# Fitting a helical minibinder to a Brevundimonas Rap1a-domain protein

The target was a Rap1a immunity protein domain-containing protein from Brevundimonas, or possibly one domain of it. Its site was largely helical, mixing hydrophobic side chains and glycines with polar and charged residues.

Target sequence: MILAAMMATALLGADLSDMPTESAADLQCMGLLAVAIDDPAASEELKQQYTGGMMYYLGRLEGRDPARNWIGRMLEYTDSTPVQQVRSHSQRCGQELIAKGQEIFTQLDRQP

Starting sequence of the 78-residue minibinder: SELEEILELFEEFAETAKEEGAEEGYDALKEIADDVEEAIENVDELSDDEIAVVIVEASARAFFAILQHMRRKLKQRQ

Backbone model:
């Protein structure tokens, strides 16, 4: 039983039921950007841009639960989840970042 | 497709920037959209992982470009 449970966790990636659904979604997006930073094809400029996105999600996570070690939890997630599964969130995370950027842009231009 | 959905968002965003007169924001978004369009033209040669990387790259670039726009607007208010 213990060995089977360990194997199931490894095959499916980290179990995110230890947090609210909104936090699990944000952790997945932060992990996606962390994997992108590790890509040897990424330029230093692009890594800075990925870091900006990571800080956005980290701020959201800490805003909900400031006592939790979210960086450590993200590393557990990315270490235990196949990279293809981490990347499966790219559409959702990408649309979310674009939408947030548009929101920021609109809010700025309403201010004379 | 995923790339086409992302491109539509970029085009909508770029048009908003153009209507608001934010020329630097428009230029940055248009450049990113052109890169996504090029990926669409070559999509048959891209794996699922490569498509995911294109999406993440374009999205992070766009988000960062808007943060740079914010910095410039804040500096002007000083």

All structures and outcomes here were computed, not measured. Each variant was compared with its parent sequence, the best design up to that point.

## The start of helix 3

D49V+F64L changed two positions on the binder's third helix. D49 had grazed target Q84 and R87, while F64 had rested against target Q49. Here's the takeaway for D49V+F64L: predicted binding deteriorated sharply. The variant could not be placed reliably on the target, so there were no contacts to explain the loss.

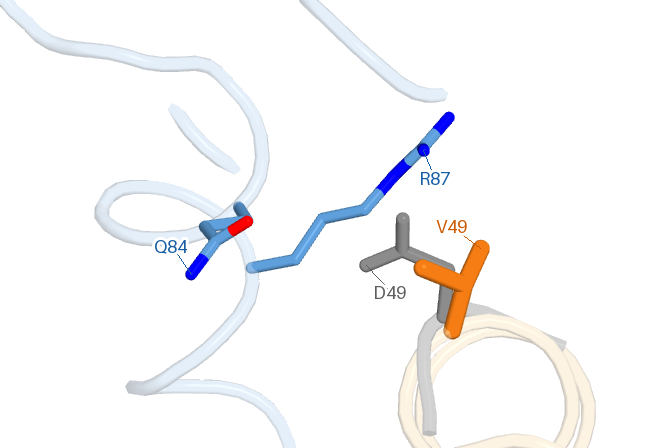
D49V near target Q84 and R87, with the old side chain in gray, the new one in orange and target residues in blue. Here and below, any dashes link polar atoms that lie close in one sampled model; the description keeps to bonds found in a majority of the models.

D49Y changed only that aspartate near target Q84 and R87. Looking at D49Y, the predicted binding verdict was strongly unfavorable. The tyrosine lay against R87 and hydrogen-bonded to target D39, but these contacts probably could not make up for losing a negative charge beside an arginine.

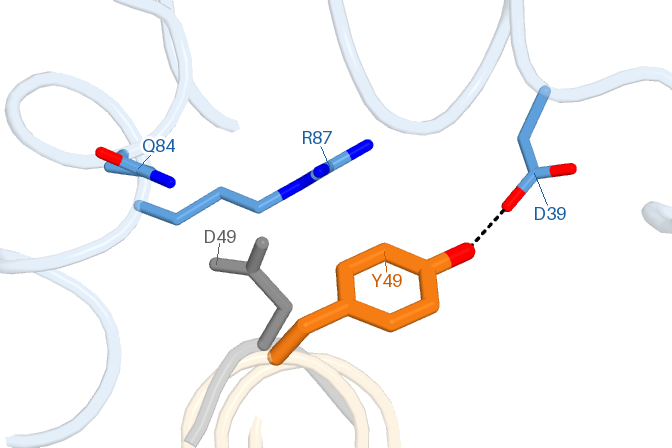
D49Y with target D39, Q84 and R87.

## Helix 1 and the target's glutamines

E2W replaced a glutamate that lay against target Q91. It appeared to impair modelled binding to the target. The tryptophan still touched Q91, suggesting that the glutamate's chemistry mattered: an acidic side chain suits both a polar neighbor and the first turn of a helix.

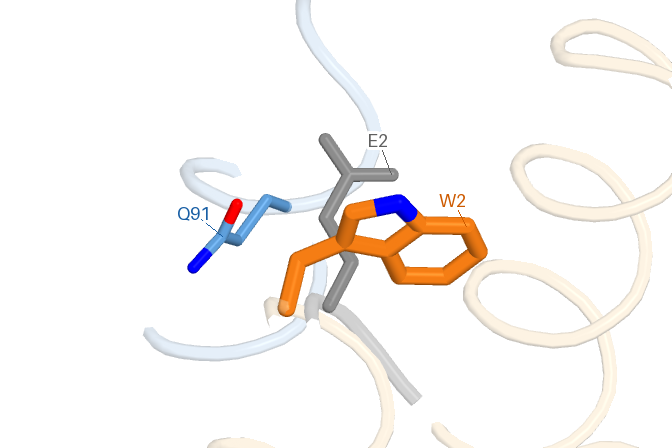
E2W beside target Q91.

L9H swapped a leucine that contacted target Q95 and I98. Here's the takeaway: predicted binding held steady, and the parent sequence was kept. Histidine reached the same partners, so this partly polar patch seemed to accept either side chain.

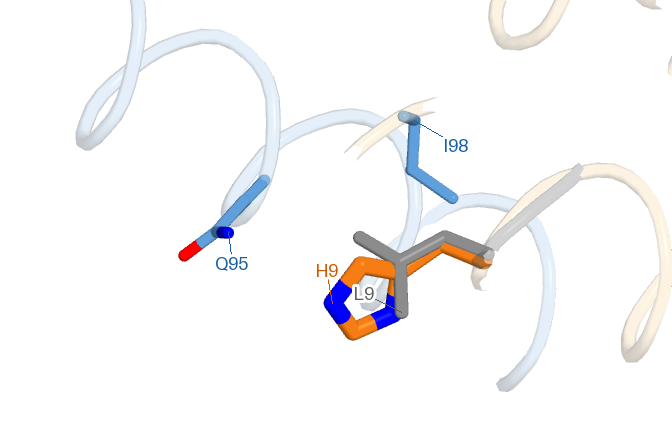
L9H with target Q95 and I98.

## Along helices 1 and 3

In I6L+E57D, the original I6 had touched target Q95 and I98, and E57 had touched target L46. For this pair, the computed binding verdict was unfavorable. Binder L6 kept only I98, D57 still met L46, and binder S59 lost contact with target L97. Altered branching or shorter reach may have loosened the fit, though the two effects could not be separated.

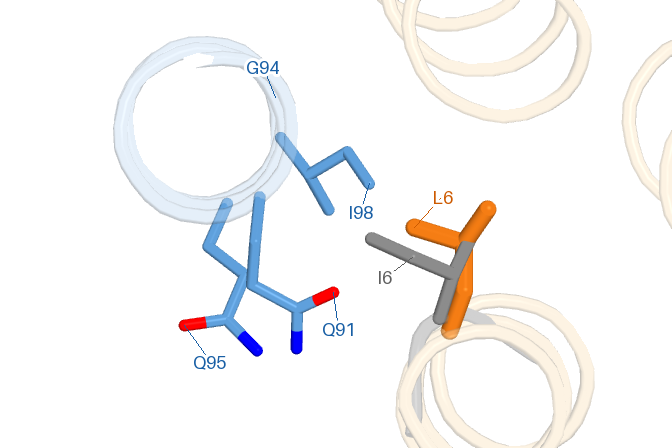
I6L with target Q91, G94, Q95 and I98.

R61K exchanged an arginine resting on target L46 and Q49. It appeared to have no real effect on predicted binding and was not carried forward. Lysine kept the positive charge and the L46 contact, suggesting that reaching Q49 from here mattered little.

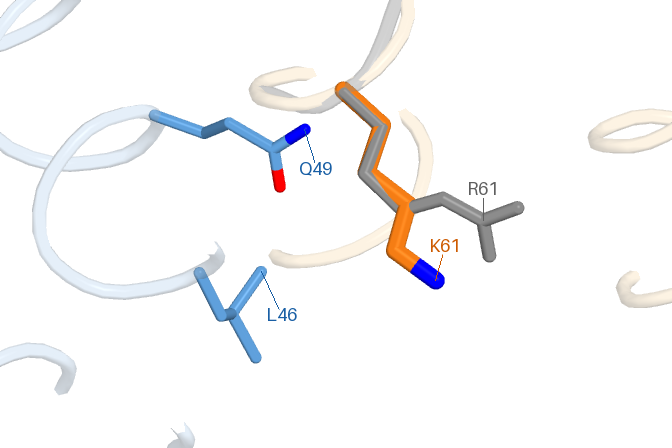
R61K with target L46 and Q49.

D49L+E57H removed two acidic binder residues, the first near target Q84 and R87, the second against target L46. The takeaway for D49L+E57H: expected binding deteriorated greatly. No dependable model of the complex emerged. Losing the charge at position 49 would fit the earlier results, but the histidine may also have contributed.

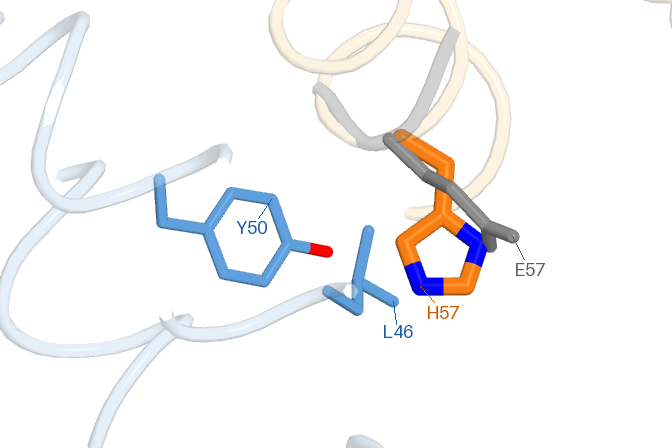
E57H with target L46 and Y50.

E2L+R77Q altered both ends of the binder, where E2 had contacted target Q91 and R77 had brushed target Q111 and P112. Looking at this pair, the predicted binding verdict was unfavorable. Leucine stayed against Q91, and the new glutamine skimmed only Q111. The result echoed E2W, hinting at a preference for glutamate at position 2, although R77Q was never tested alone.

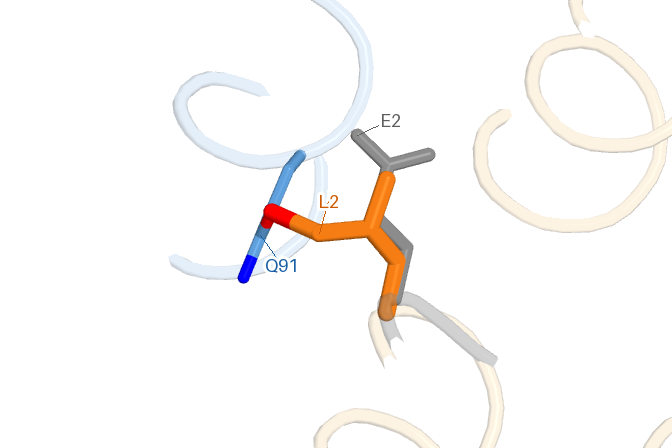
E2L beside target Q91.

A52P+E57D changed an alanine against target R87 and the glutamate against target L46. The pair appeared to impair modelled binding severely. Proline kept the R87 contact, aspartate only grazed target L46 and Y50, and binder T16 gained a hydrogen bond to target Q102. Proline cannot donate a backbone hydrogen bond and may have strained the helix, but E57D, also present in an earlier losing pair, remained a suspect.

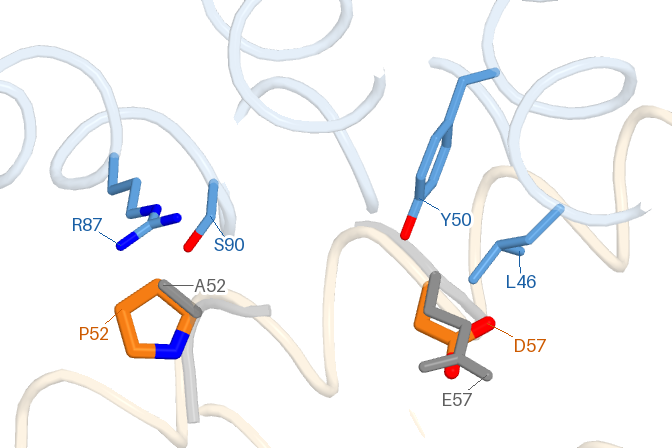
A52P and E57D with target L46, Y50, R87 and S90.

## Helix 3 against the target's glycines

F63K replaced a ring that sat among target G52, G53, Y56, L97 and K100. Here's the takeaway for F63K: predicted binding deteriorated steeply. Of those partners, lysine retained only G52. Binder T16 and I66 also left target F105, despite new contacts nearby. Glycines leave room on a helix surface, and a flat, hydrophobic ring probably filled it better than a flexible chain bringing positive charge toward K100.

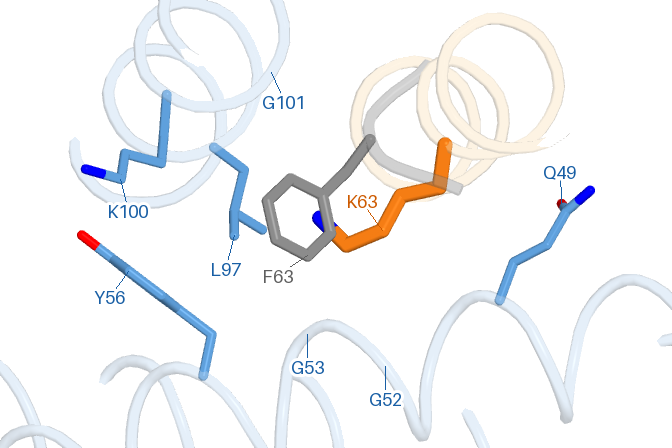
F63K with target Q49, G52, G53, Y56, L97, K100 and G101.

I55Q+A60L changed an isoleucine touching target S90 and an alanine touching target Y50. Here the computed binding verdict was strongly unfavorable. The glutamine hydrogen-bonded to S90 and met target Q91, while the leucine reached target L33, Y50 and L97. However, binder S59 lost L97 and its hydrogen bond to target G94, and binder F63 lost target G52. Extra bulk at position 60 may have pushed the helices apart, though the polar substitution at 55 could also have been costly.

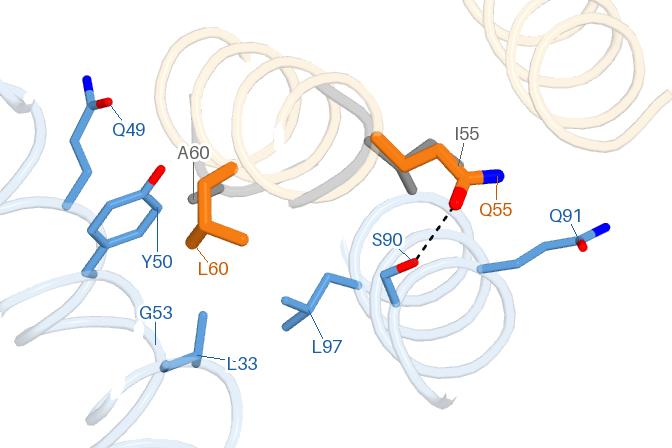
I55Q and A60L with target L33, Q49, Y50, G53, S90, Q91 and L97.

In S59L+M70V, the original serine had hydrogen-bonded to the backbone of target G94 and nestled against G94, L97 and I98. The methionine had touched target L108. The pair appeared to impair predicted binding greatly, leaving no trustworthy bound structure. Leucine may have been too large so close to the target's backbone, but M70V's share was unknown.

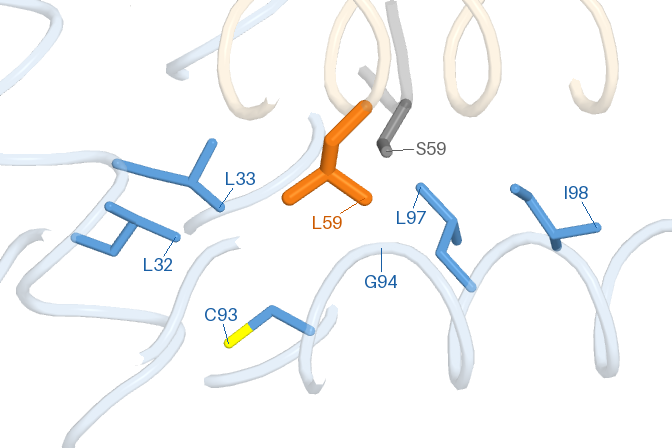
S59L with target L32, L33, C93, G94, L97 and I98.

## The surface from target I98 to F105

I66Q, still made on the starting sequence, replaced an isoleucine contacting target G101, I104 and F105. The takeaway for I66Q: predicted binding improved, and this variant became the parent sequence. Glutamine kept G101 and F105, while binder M70 picked up I104. Binder F13 shifted from G101 and F105 toward target I98 and A99, and binder T16 also left F105. The neighbors may have settled more comfortably, but the contacts offered no clear explanation.

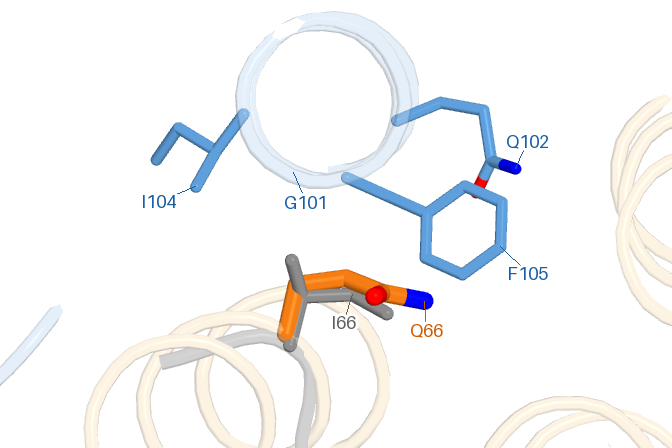
I66Q with target G101, Q102, I104 and F105.

F13I replaced the ring that now lay against target I98, A99 and Q102. Looking at F13I, the modelled binding verdict was neutral, so phenylalanine stayed. Isoleucine touched only Q102, implying that the ring's other contacts added little in this arrangement.

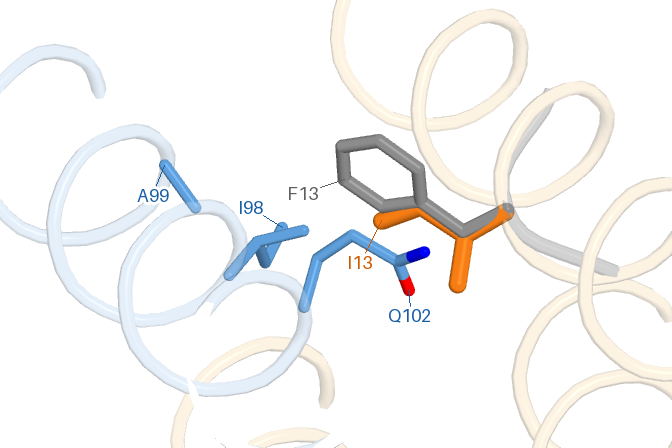
F13I with target I98, A99 and Q102.

F10I made the same exchange one turn earlier, where phenylalanine rested on target I98. It appeared to improve predicted binding greatly and joined I66Q in the parent sequence. Isoleucine kept the I98 contact, binder I6 gained target G94, and binder M70 lost target I104. Binder F13 returned from target I98 and A99 to G101 and F105. The smaller side chain probably let helix 1 seat more closely.

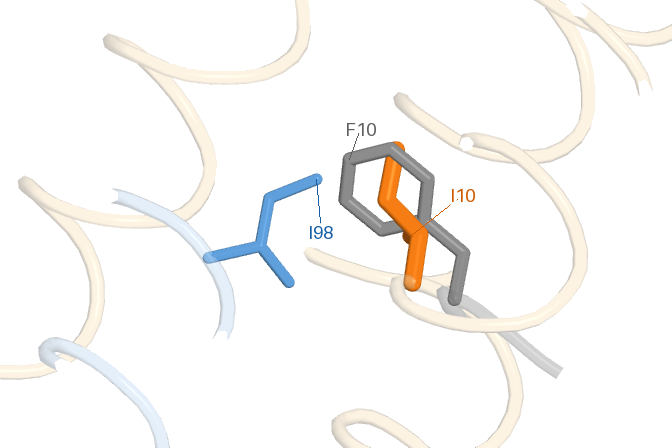
F10I beside target I98.

G25L+S59A changed a helix 2 glycine with no consistent target contact, along with the serine that touched target G94, L97 and I98 and hydrogen-bonded to G94. Here's the takeaway: predicted binding improved, and both substitutions were kept. Leucine reached target F105, as did binder T16 and E20, although binder A17 lost that contact. The new alanine stayed against G94 and I98 without the hydrogen bond, and E20 no longer sat close to the similarly charged target D109. Better coverage of F105 or steadier helices could explain the gain, but neither substitution was tested alone.

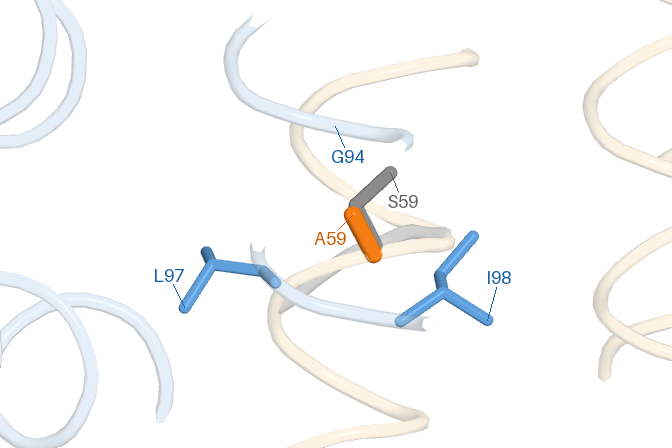
S59A with target G94, L97 and I98.

## The interface as a whole

The best design carried F10I+G25L+S59A+I66Q. Its interface was modelled with confidence, and its predicted binding was far better than that of the starting sequence.

Final sequence: SELEEILELIEEFAETAKEEGAEELYDALKEIADDVEEAIENVDELSDDEIAVVIVEAAARAFFAQLQHMRRKLKQRQ

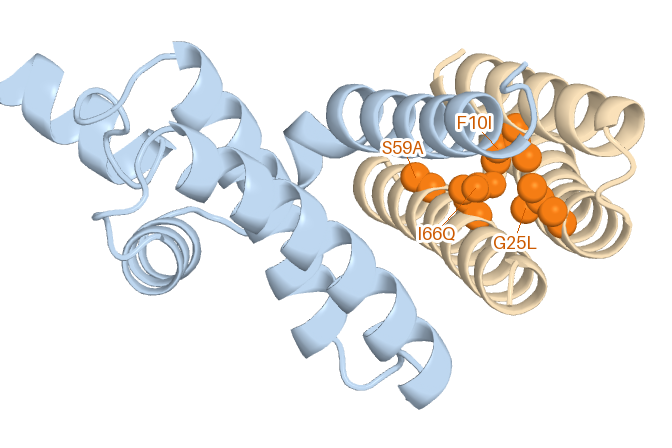
The final complex, with the target in pale blue, the binder in pale orange and side chains that differ from the start as orange spheres.

On binder helix 3, the predictions favored an aromatic ring at 63, over target G52 and G53, and an aspartate at 49, which formed a salt bridge with target R87 in the final model. Glutamine was preferred to isoleucine at 66. Paired substitutions pointed more tentatively to small residues at 59 and 60 and glutamate at 57.

Elsewhere on the binder, they favored glutamate at 2 beside target Q91, a compact hydrophobic residue at 10 against target I98, and possibly leucine at 25 against target F105. Positions 9, 13 and 61 tolerated the substitutions tried. At the edge of the final model, binder E19 and E20 paired with target R110, and binder K73 with target D109, though these positions were never varied.

The predictions argued against lysine at 63, against trading the acids at 2 and 49 for hydrophobic or aromatic residues, and, less certainly, against proline at 52 or bulk at 59 and 60, where helix 3 ran close to the target.